# Tuning a nanobody against UPF0235 protein TBH_C2607

The target was the UPF0235 protein TBH_C2607 from Thiolapillus brandeum.

Target sequence: MSSSWYRTDGEDLLLFIRVQPRSSKDGFAEVMENVRKLRIKAAPVDGKANNHLIRYLSKRLGIPKSRIQVETGHTSRNKRIRLKGLHKLPDDLD

Starting nanobody, numbered sequentially along the chain: QVQLQESGGGLVQPGGSLRLSCAASGTDISLSIMGWYRQAPGKERELVASINFDGSTKYAESVEGRFTISRDNVKNTLYLQMNSLKPEDTAMYYCRDIFLESWGQGTQVTVSS

A model of the two together, with the target as the first chain:
Amino acid sequence: MSSSWYRTDGEDLLLFIRVQPRSSKDGFAEVMENVRKLRIKAAPVDGKANNHLIRYLSKRLGIPKSRIQVETGHTSRNKRIRLKGLHKLPDDLD
Amino acid sequence: QVQLQESGGGLVQPGGSLRLSCAASGTDISLSIMGWYRQAPGKERELVASINFDGSTKYAESVEGRFTISRDNVKNTLYLQMNSLKPEDTAMYYCRDIFLESWGQGTQVTVSS
Repeated sequence: MSSSWYRTDGEDLLLFIRVQPRSSKDGFAEVMENVRKLRIKAAPVDGKANNHLIRYLSKRLGIPKSRIQVETGHTSRNKRIRLKGLHKLPDDLD
Repeated sequence: QVQLQESGGGLVQPGGSLRLSCAASGTDISLSIMGWYRQAPGKERELVASINFDGSTKYAESVEGRFTISRDNVKNTLYLQMNSLKPEDTAMYYCRDIFLESWGQGTQVTVSS
């Protein structure tokens, strides 16, 4: 159900993510109720967790960090993330 | 910050109808997961209906076919149309932004003969 956790918005993609910090590995996990779980190794200090999330997504998706924006949920585990100028995800996430 | 303000509750006879509204600010409901919950006295809050950002909906079995969740993205307002009301529907009804985990204050619905 990959399409149920992200959507296009003009030339961008919006992702609906629940972050699980303090994980042993970074990586996408299951979709639950239209939200995709994303495990990250970072501690749950909000600023560091968000920076780690952005770096992981930049590497995973092959786009610059400047095209990744946390739109809502800066201090929440549930985050809406904008990927500027990206119109599809890699097939293994779709 | 998210603010959710419910209205439209009241007293109604069995078989009657009500339409609940939830005016939202601090969130764009078209880009969130929105829901209506209810809580009868002595019971836990339960999900009644939800609408996802893609417009897909889910309903509790007890209300399916009688209740309809919808939204107006221009007014940023969530609705619950409640038809064929039963005494068992008596509860405080709450609007929720499920994604951001925010609650409204609630509006009372009382169905009695």

Every structure and binding effect described here came from computation, not from measurement.

## Around the target's Arg80 and Phe16

The first mutant combined L31Q and L100M. The nanobody's Leu31, in CDR1, rested against the target's Arg80, while Leu100, in CDR3, only grazed target Thr72. The pair ranked worse than the starting design. The mutant could not be placed reliably on the target, so its contacts were unknown and neither substitution could be singled out.

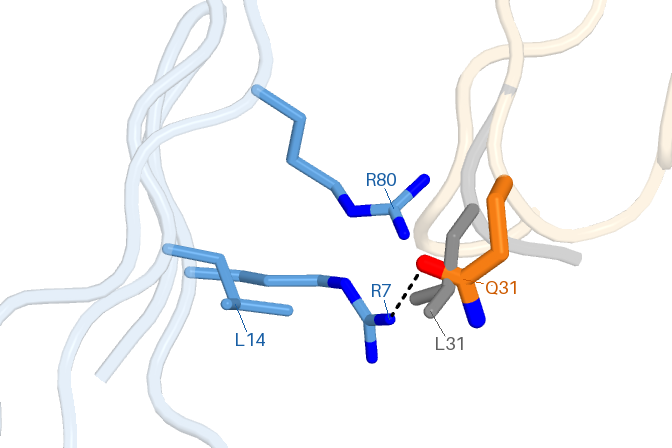
L31Q beside target Arg7, Leu14 and Arg80, with the old side chain in gray, the new one in orange and target residues in blue. These views use one predicted model apiece and draw its polar contacts as dashes; some don't hold up in repeat predictions, and the text doesn't count them.

Next came K58N with F99I. Lys58, in CDR2, brushed the target's Glu33. Phe99, in CDR3, nestled among target Phe16, Val35, Asn78, Lys79 and Arg80, with a backbone hydrogen bond to Asn78. This mutant was predicted to bind far worse and gave no dependable binding geometry. Isoleucine may have been a poor stand-in for a broad, flat ring, although K58N could also have contributed.

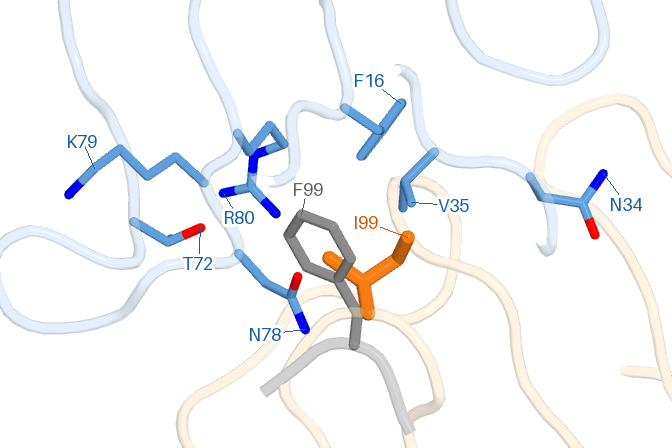
F99I among target residues including Phe16, Val35, Asn78 and Arg80.

S30G and L31F changed neighbors in CDR1, where the backbone of Ser30 hydrogen-bonded to the target's Arg7 and Leu31 met its Arg80. The result ranked worse, with its position on the target uncertain. Glycine may have loosened the loop, or phenylalanine may have been too bulky for the leucine's place.

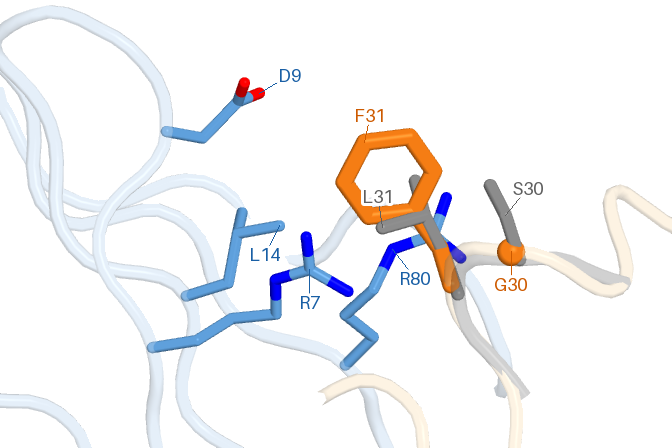
S30G and L31F near target Arg7, Asp9, Leu14 and Arg80.

## Facing the target's Glu33 and Asn34

N52E altered a CDR2 asparagine that lay against the target's Asn34 and hydrogen-bonded to it. Predicted binding was worse than for the starting design, still the running best. No trustworthy complex emerged, but a longer, charged side chain plausibly fitted poorly so close to this target loop, which also carried the acidic Glu33.

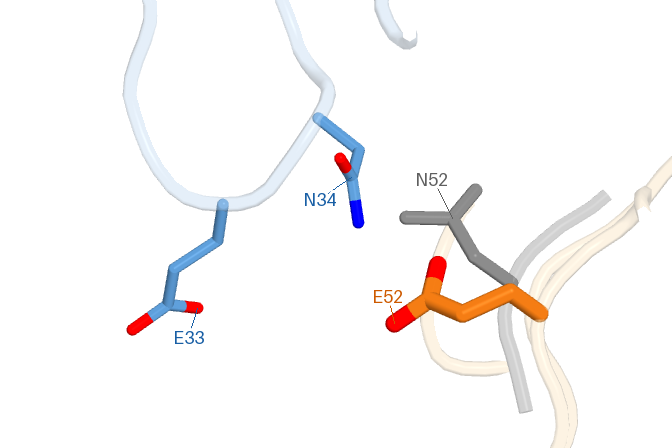
N52E next to target Glu33 and Asn34.

S30Q and K58Y replaced the serine whose backbone bonded to target Arg7 and the lysine that skimmed target Glu33. Together they ranked worse. The modelled arrangement was too uncertain to show new contacts, and the old ones offered no clear explanation.

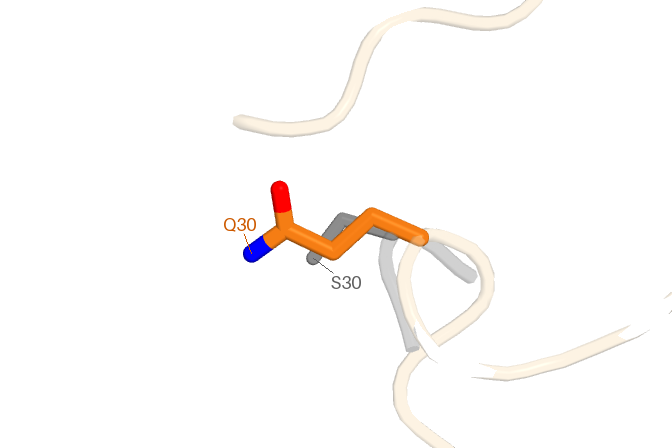
S30Q, with no target residue near enough to be drawn.

## CDR1 and CDR3 against the target's strands

L31Y put a tyrosine where leucine had leaned on the target's Arg80, and I98Q changed a CDR3 isoleucine in faint contact with target Asn78. The combination was predicted to bind far worse, and its placement was unresolved. A large polar ring may have crowded position 31, or Ile98 may have helped to shape its own loop.

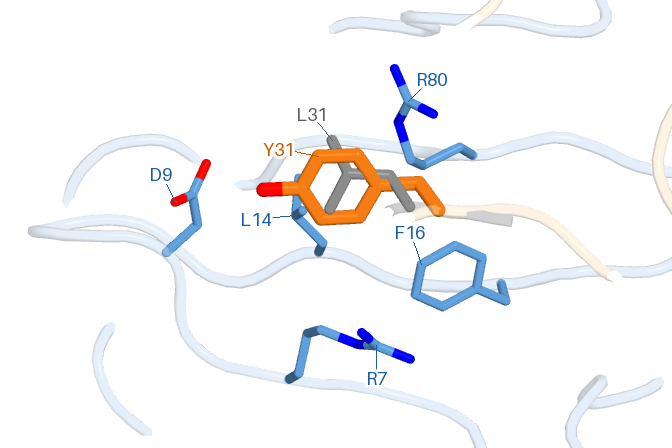
L31Y with target Arg7, Asp9, Leu14, Phe16 and Arg80.

Another mutant paired L31Q with N52T, altering the nanobody's contacts with target Arg80 and Asn34, respectively. It ranked worse and yielded no reliable structure of the complex. Both mutants containing Gln31 had now lost ground, which hinted that a polar side chain was unwelcome there, though neither tested it alone.

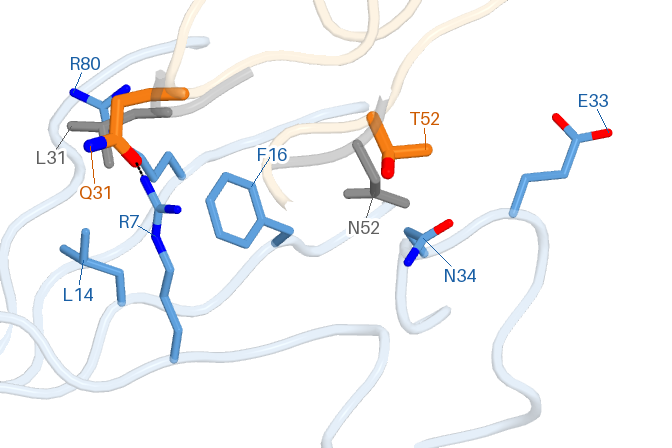
L31Q and N52T with target residues including Arg7, Leu14, Asn34 and Arg80.

L31D, on its own, swapped the leucine lying against target Arg80 for a short acid. This mutant ranked far worse. An aspartate near an arginine might suggest a salt bridge, but there was no credible pose to support one. Arginine also has a hydrocarbon stem and a flat face, and leucine probably supplied a nonpolar contact that aspartate could not.

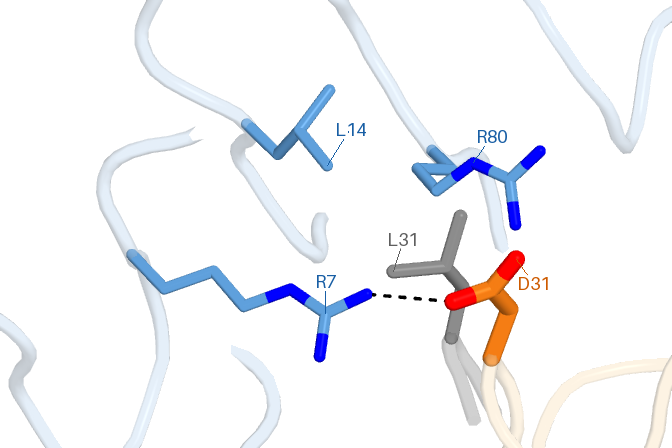
L31D near target Arg7, Leu14 and Arg80.

F99W and L100F enlarged adjacent CDR3 residues. Phe99 had occupied the target patch formed by Phe16, Val35 and Asn78 through Arg80, with Leu100 just reaching target Thr72. Binding was predicted to be far worse, and the nanobody found no well-defined position. Overcrowding was a reasonable guess, but either ring could have been responsible.

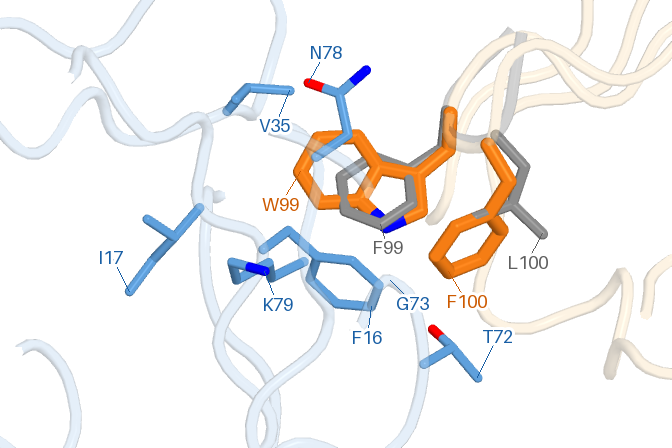
F99W and L100F with target residues including Phe16, Ile17, Val35, Thr72 and Asn78.

## CDR2 and the target's N-terminal stretch

L31F was then combined with F53Y. Leu31 had contacted the target's Arg80, and Phe53, in CDR2, had pressed against target Trp5, Arg7 and Phe16. The mutant ranked worse than the starting design. With no firm model of the complex, the effect of extra bulk at position 31 could not be separated from that of the hydroxyl at 53.

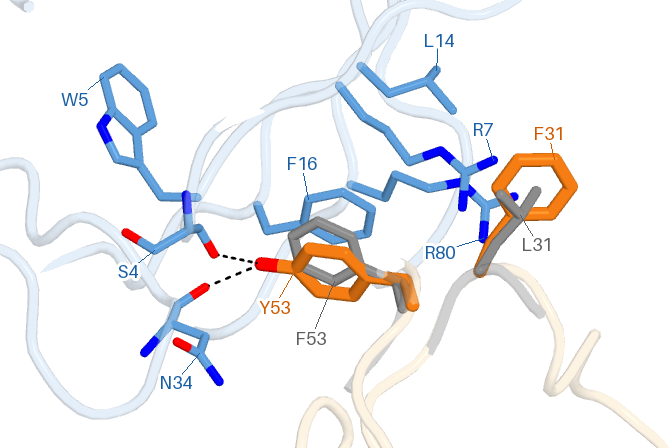
F53Y and L31F with target residues including Trp5, Arg7, Phe16, Asn34 and Arg80.

F53Q and K58Y removed the ring that met target Trp5, Arg7 and Phe16 and replaced the lysine at the edge of target Glu33. Here the prediction was for far worse binding, with no convincing placement. Glutamine probably could not reproduce the packing of a ring against aromatic neighbors, although K58Y may have shared the blame.

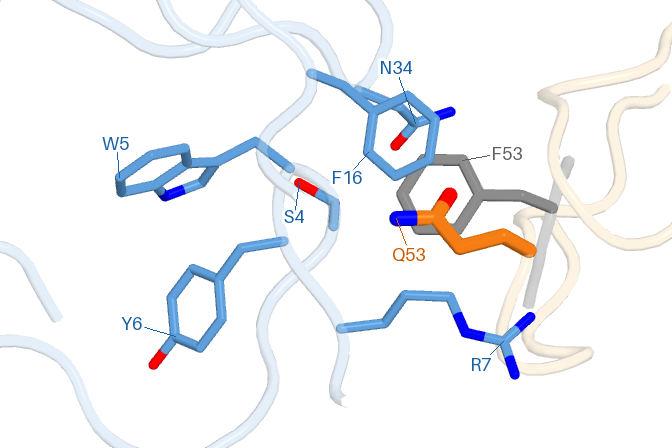
F53Q facing target residues including Trp5, Tyr6, Arg7 and Phe16.

D54N and T57I changed two CDR2 residues, Asp54 and Thr57, that had no lasting contact with the target. This mutant ranked better and became the running best, so both substitutions were carried forward. The new Asn54 lightly touched target Ser3, while Ile57 made no consistent contact. So little changed at the interface that the contacts did not explain the gain.

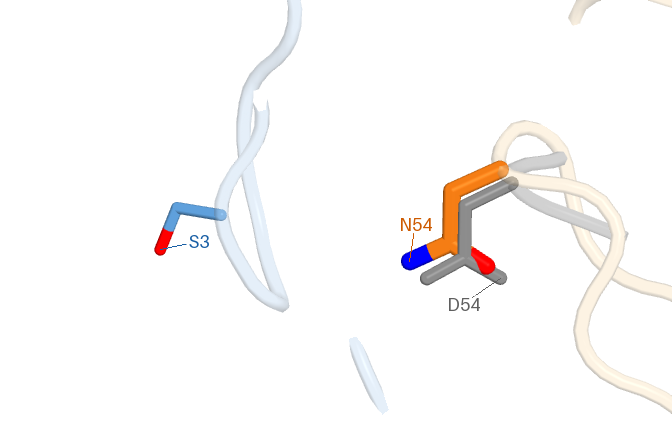
D54N beside target Ser3.

## Side chains surrounding the target's Asn34

On that background, N52S shortened the CDR2 asparagine that hydrogen-bonded to target Asn34. It was predicted to bind better and joined the running best. Ser52 kept the hydrogen bond, and new packing appeared between the nanobody's Ile33 and target Asn34, and between its Phe53 and target Tyr6. The smaller side chain likely let the surfaces settle closer, a reading consistent with the setback from the longer glutamate. Threonine, small but branched, had been tried only alongside L31Q.

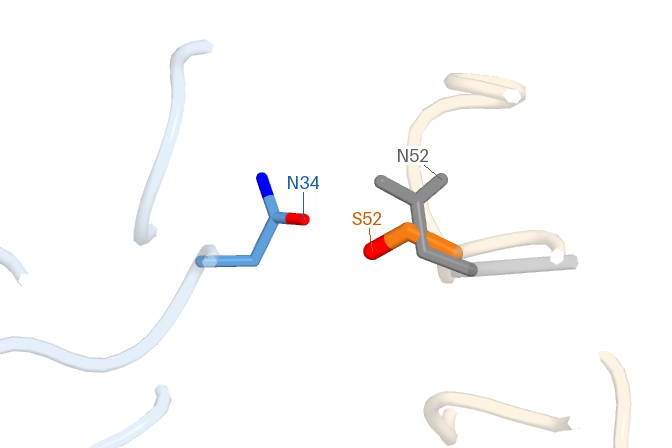
N52S beside target Asn34.

I33V trimmed one carbon from the CDR1 isoleucine that now rested on target Asn34. The mutant ranked far worse than the running best and was dropped. Val33 had no stable contact with the target, although the nanobody's Ser52 gained packing against Asn34. Valine was apparently too short to span the gap that isoleucine had filled.

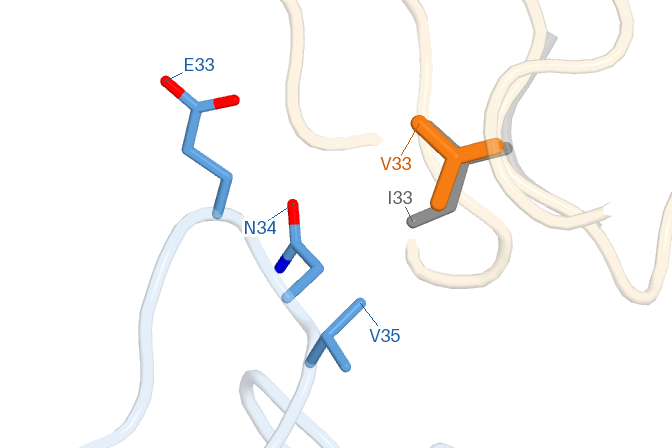
The nanobody's I33V opposite target Glu33, Asn34 and Val35.

## The aromatic positions of CDR2 and CDR3

F53Y was next paired with L100E. In the running best, Phe53 lay against target Trp5, Tyr6, Arg7, Phe16 and Asn34, its backbone bonded to Arg7, while Leu100 scarcely reached target Thr72. Predicted binding was better, and both substitutions were kept.

Tyr53 gave up the packing on target Tyr6 but retained the rest, and it added hydrogen bonds to the backbone of target Trp5 and Asn34. Glu100 hydrogen-bonded to target Thr72, and Ser52 gained packing on target Asn34. Either new side chain could have helped by finding a polar partner. The earlier setback with F53Y may have reflected L31F or the different CDR2 background.

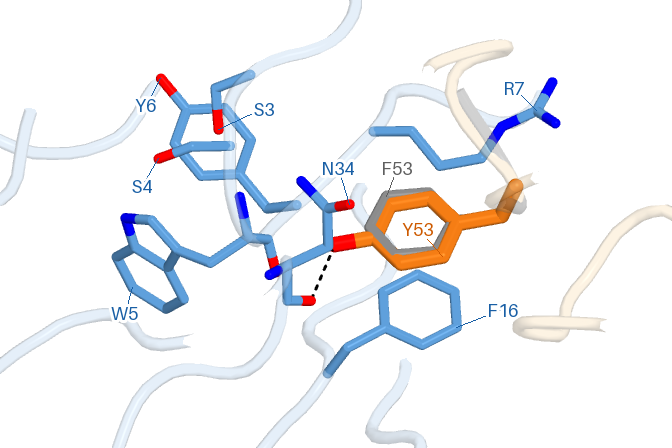
F53Y among target residues including Trp5, Tyr6, Arg7, Phe16 and Asn34.

F99W was also tried alone, enlarging the CDR3 ring that sat among target Phe16, Val35, Asn78, Lys79 and Arg80. It ranked far worse, and Phe99 stayed. Trp99 preserved those contacts and the backbone bond to target Asn78, and even reached target Ile17. Elsewhere, however, the nanobody's Leu31 lost its packing on target Leu14, Ile33 came off target Asn34, and Tyr53 lost its backbone bond to target Arg7. The larger ring seemed to gain local contact by shifting the rest of the nanobody out of position.

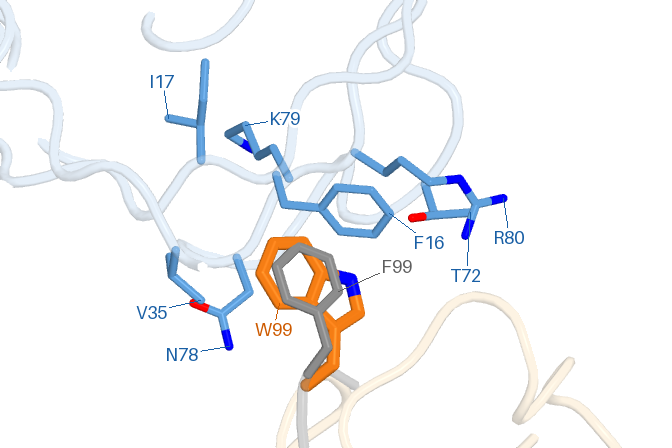
F99W among target residues including Phe16, Ile17, Val35, Asn78 and Arg80.

## What this target wants from a binder

The best design overall carried N52S, F53Y, D54N, T57I and L100E. It ranked far better than the start, and its interface was predicted with confidence.

Final sequence: QVQLQESGGGLVQPGGSLRLSCAASGTDISLSIMGWYRQAPGKERELVASISYNGSIKYAESVEGRFTISRDNVKNTLYLQMNSLKPEDTAMYYCRDIFEESWGQGTQVTVSS

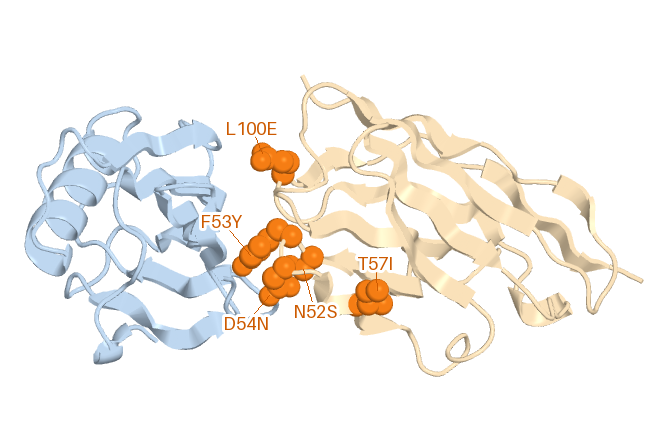
The whole final complex, with the target in pale blue, the nanobody in pale orange and side chains that differ from the start as orange spheres.

The predictions favored an interface built on two aromatic residues, both touching the target's Phe16. At nanobody position 99, phenylalanine suited the strands around target Val35 and Asn78 through Arg80. At position 53, a ring suited target Trp5 and Arg7, and tyrosine could also bond to the target's backbone. Aliphatic side chains supported them, with Leu31 against target Arg7, Leu14 and Arg80, and Ile33 against target Asn34. Position 52 did best with serine, a small hydrogen-bonding partner for that same asparagine.

Polar contacts completed the final model. The nanobody's Asn54 bonded to the backbone of target Ser3 and its Glu100 to target Thr72, while Lys58 and Glu101 formed salt bridges with target Glu33 and Arg18, respectively. None of these was tested in isolation.

The clearest things to avoid, according to the predictions, were aspartate at nanobody position 31, the shorter valine at 33, glutamate at 52 and the larger tryptophan at 99. Paired substitutions argued more tentatively against glutamine or aromatic rings at 31, and against giving up the ring at 53 or 99.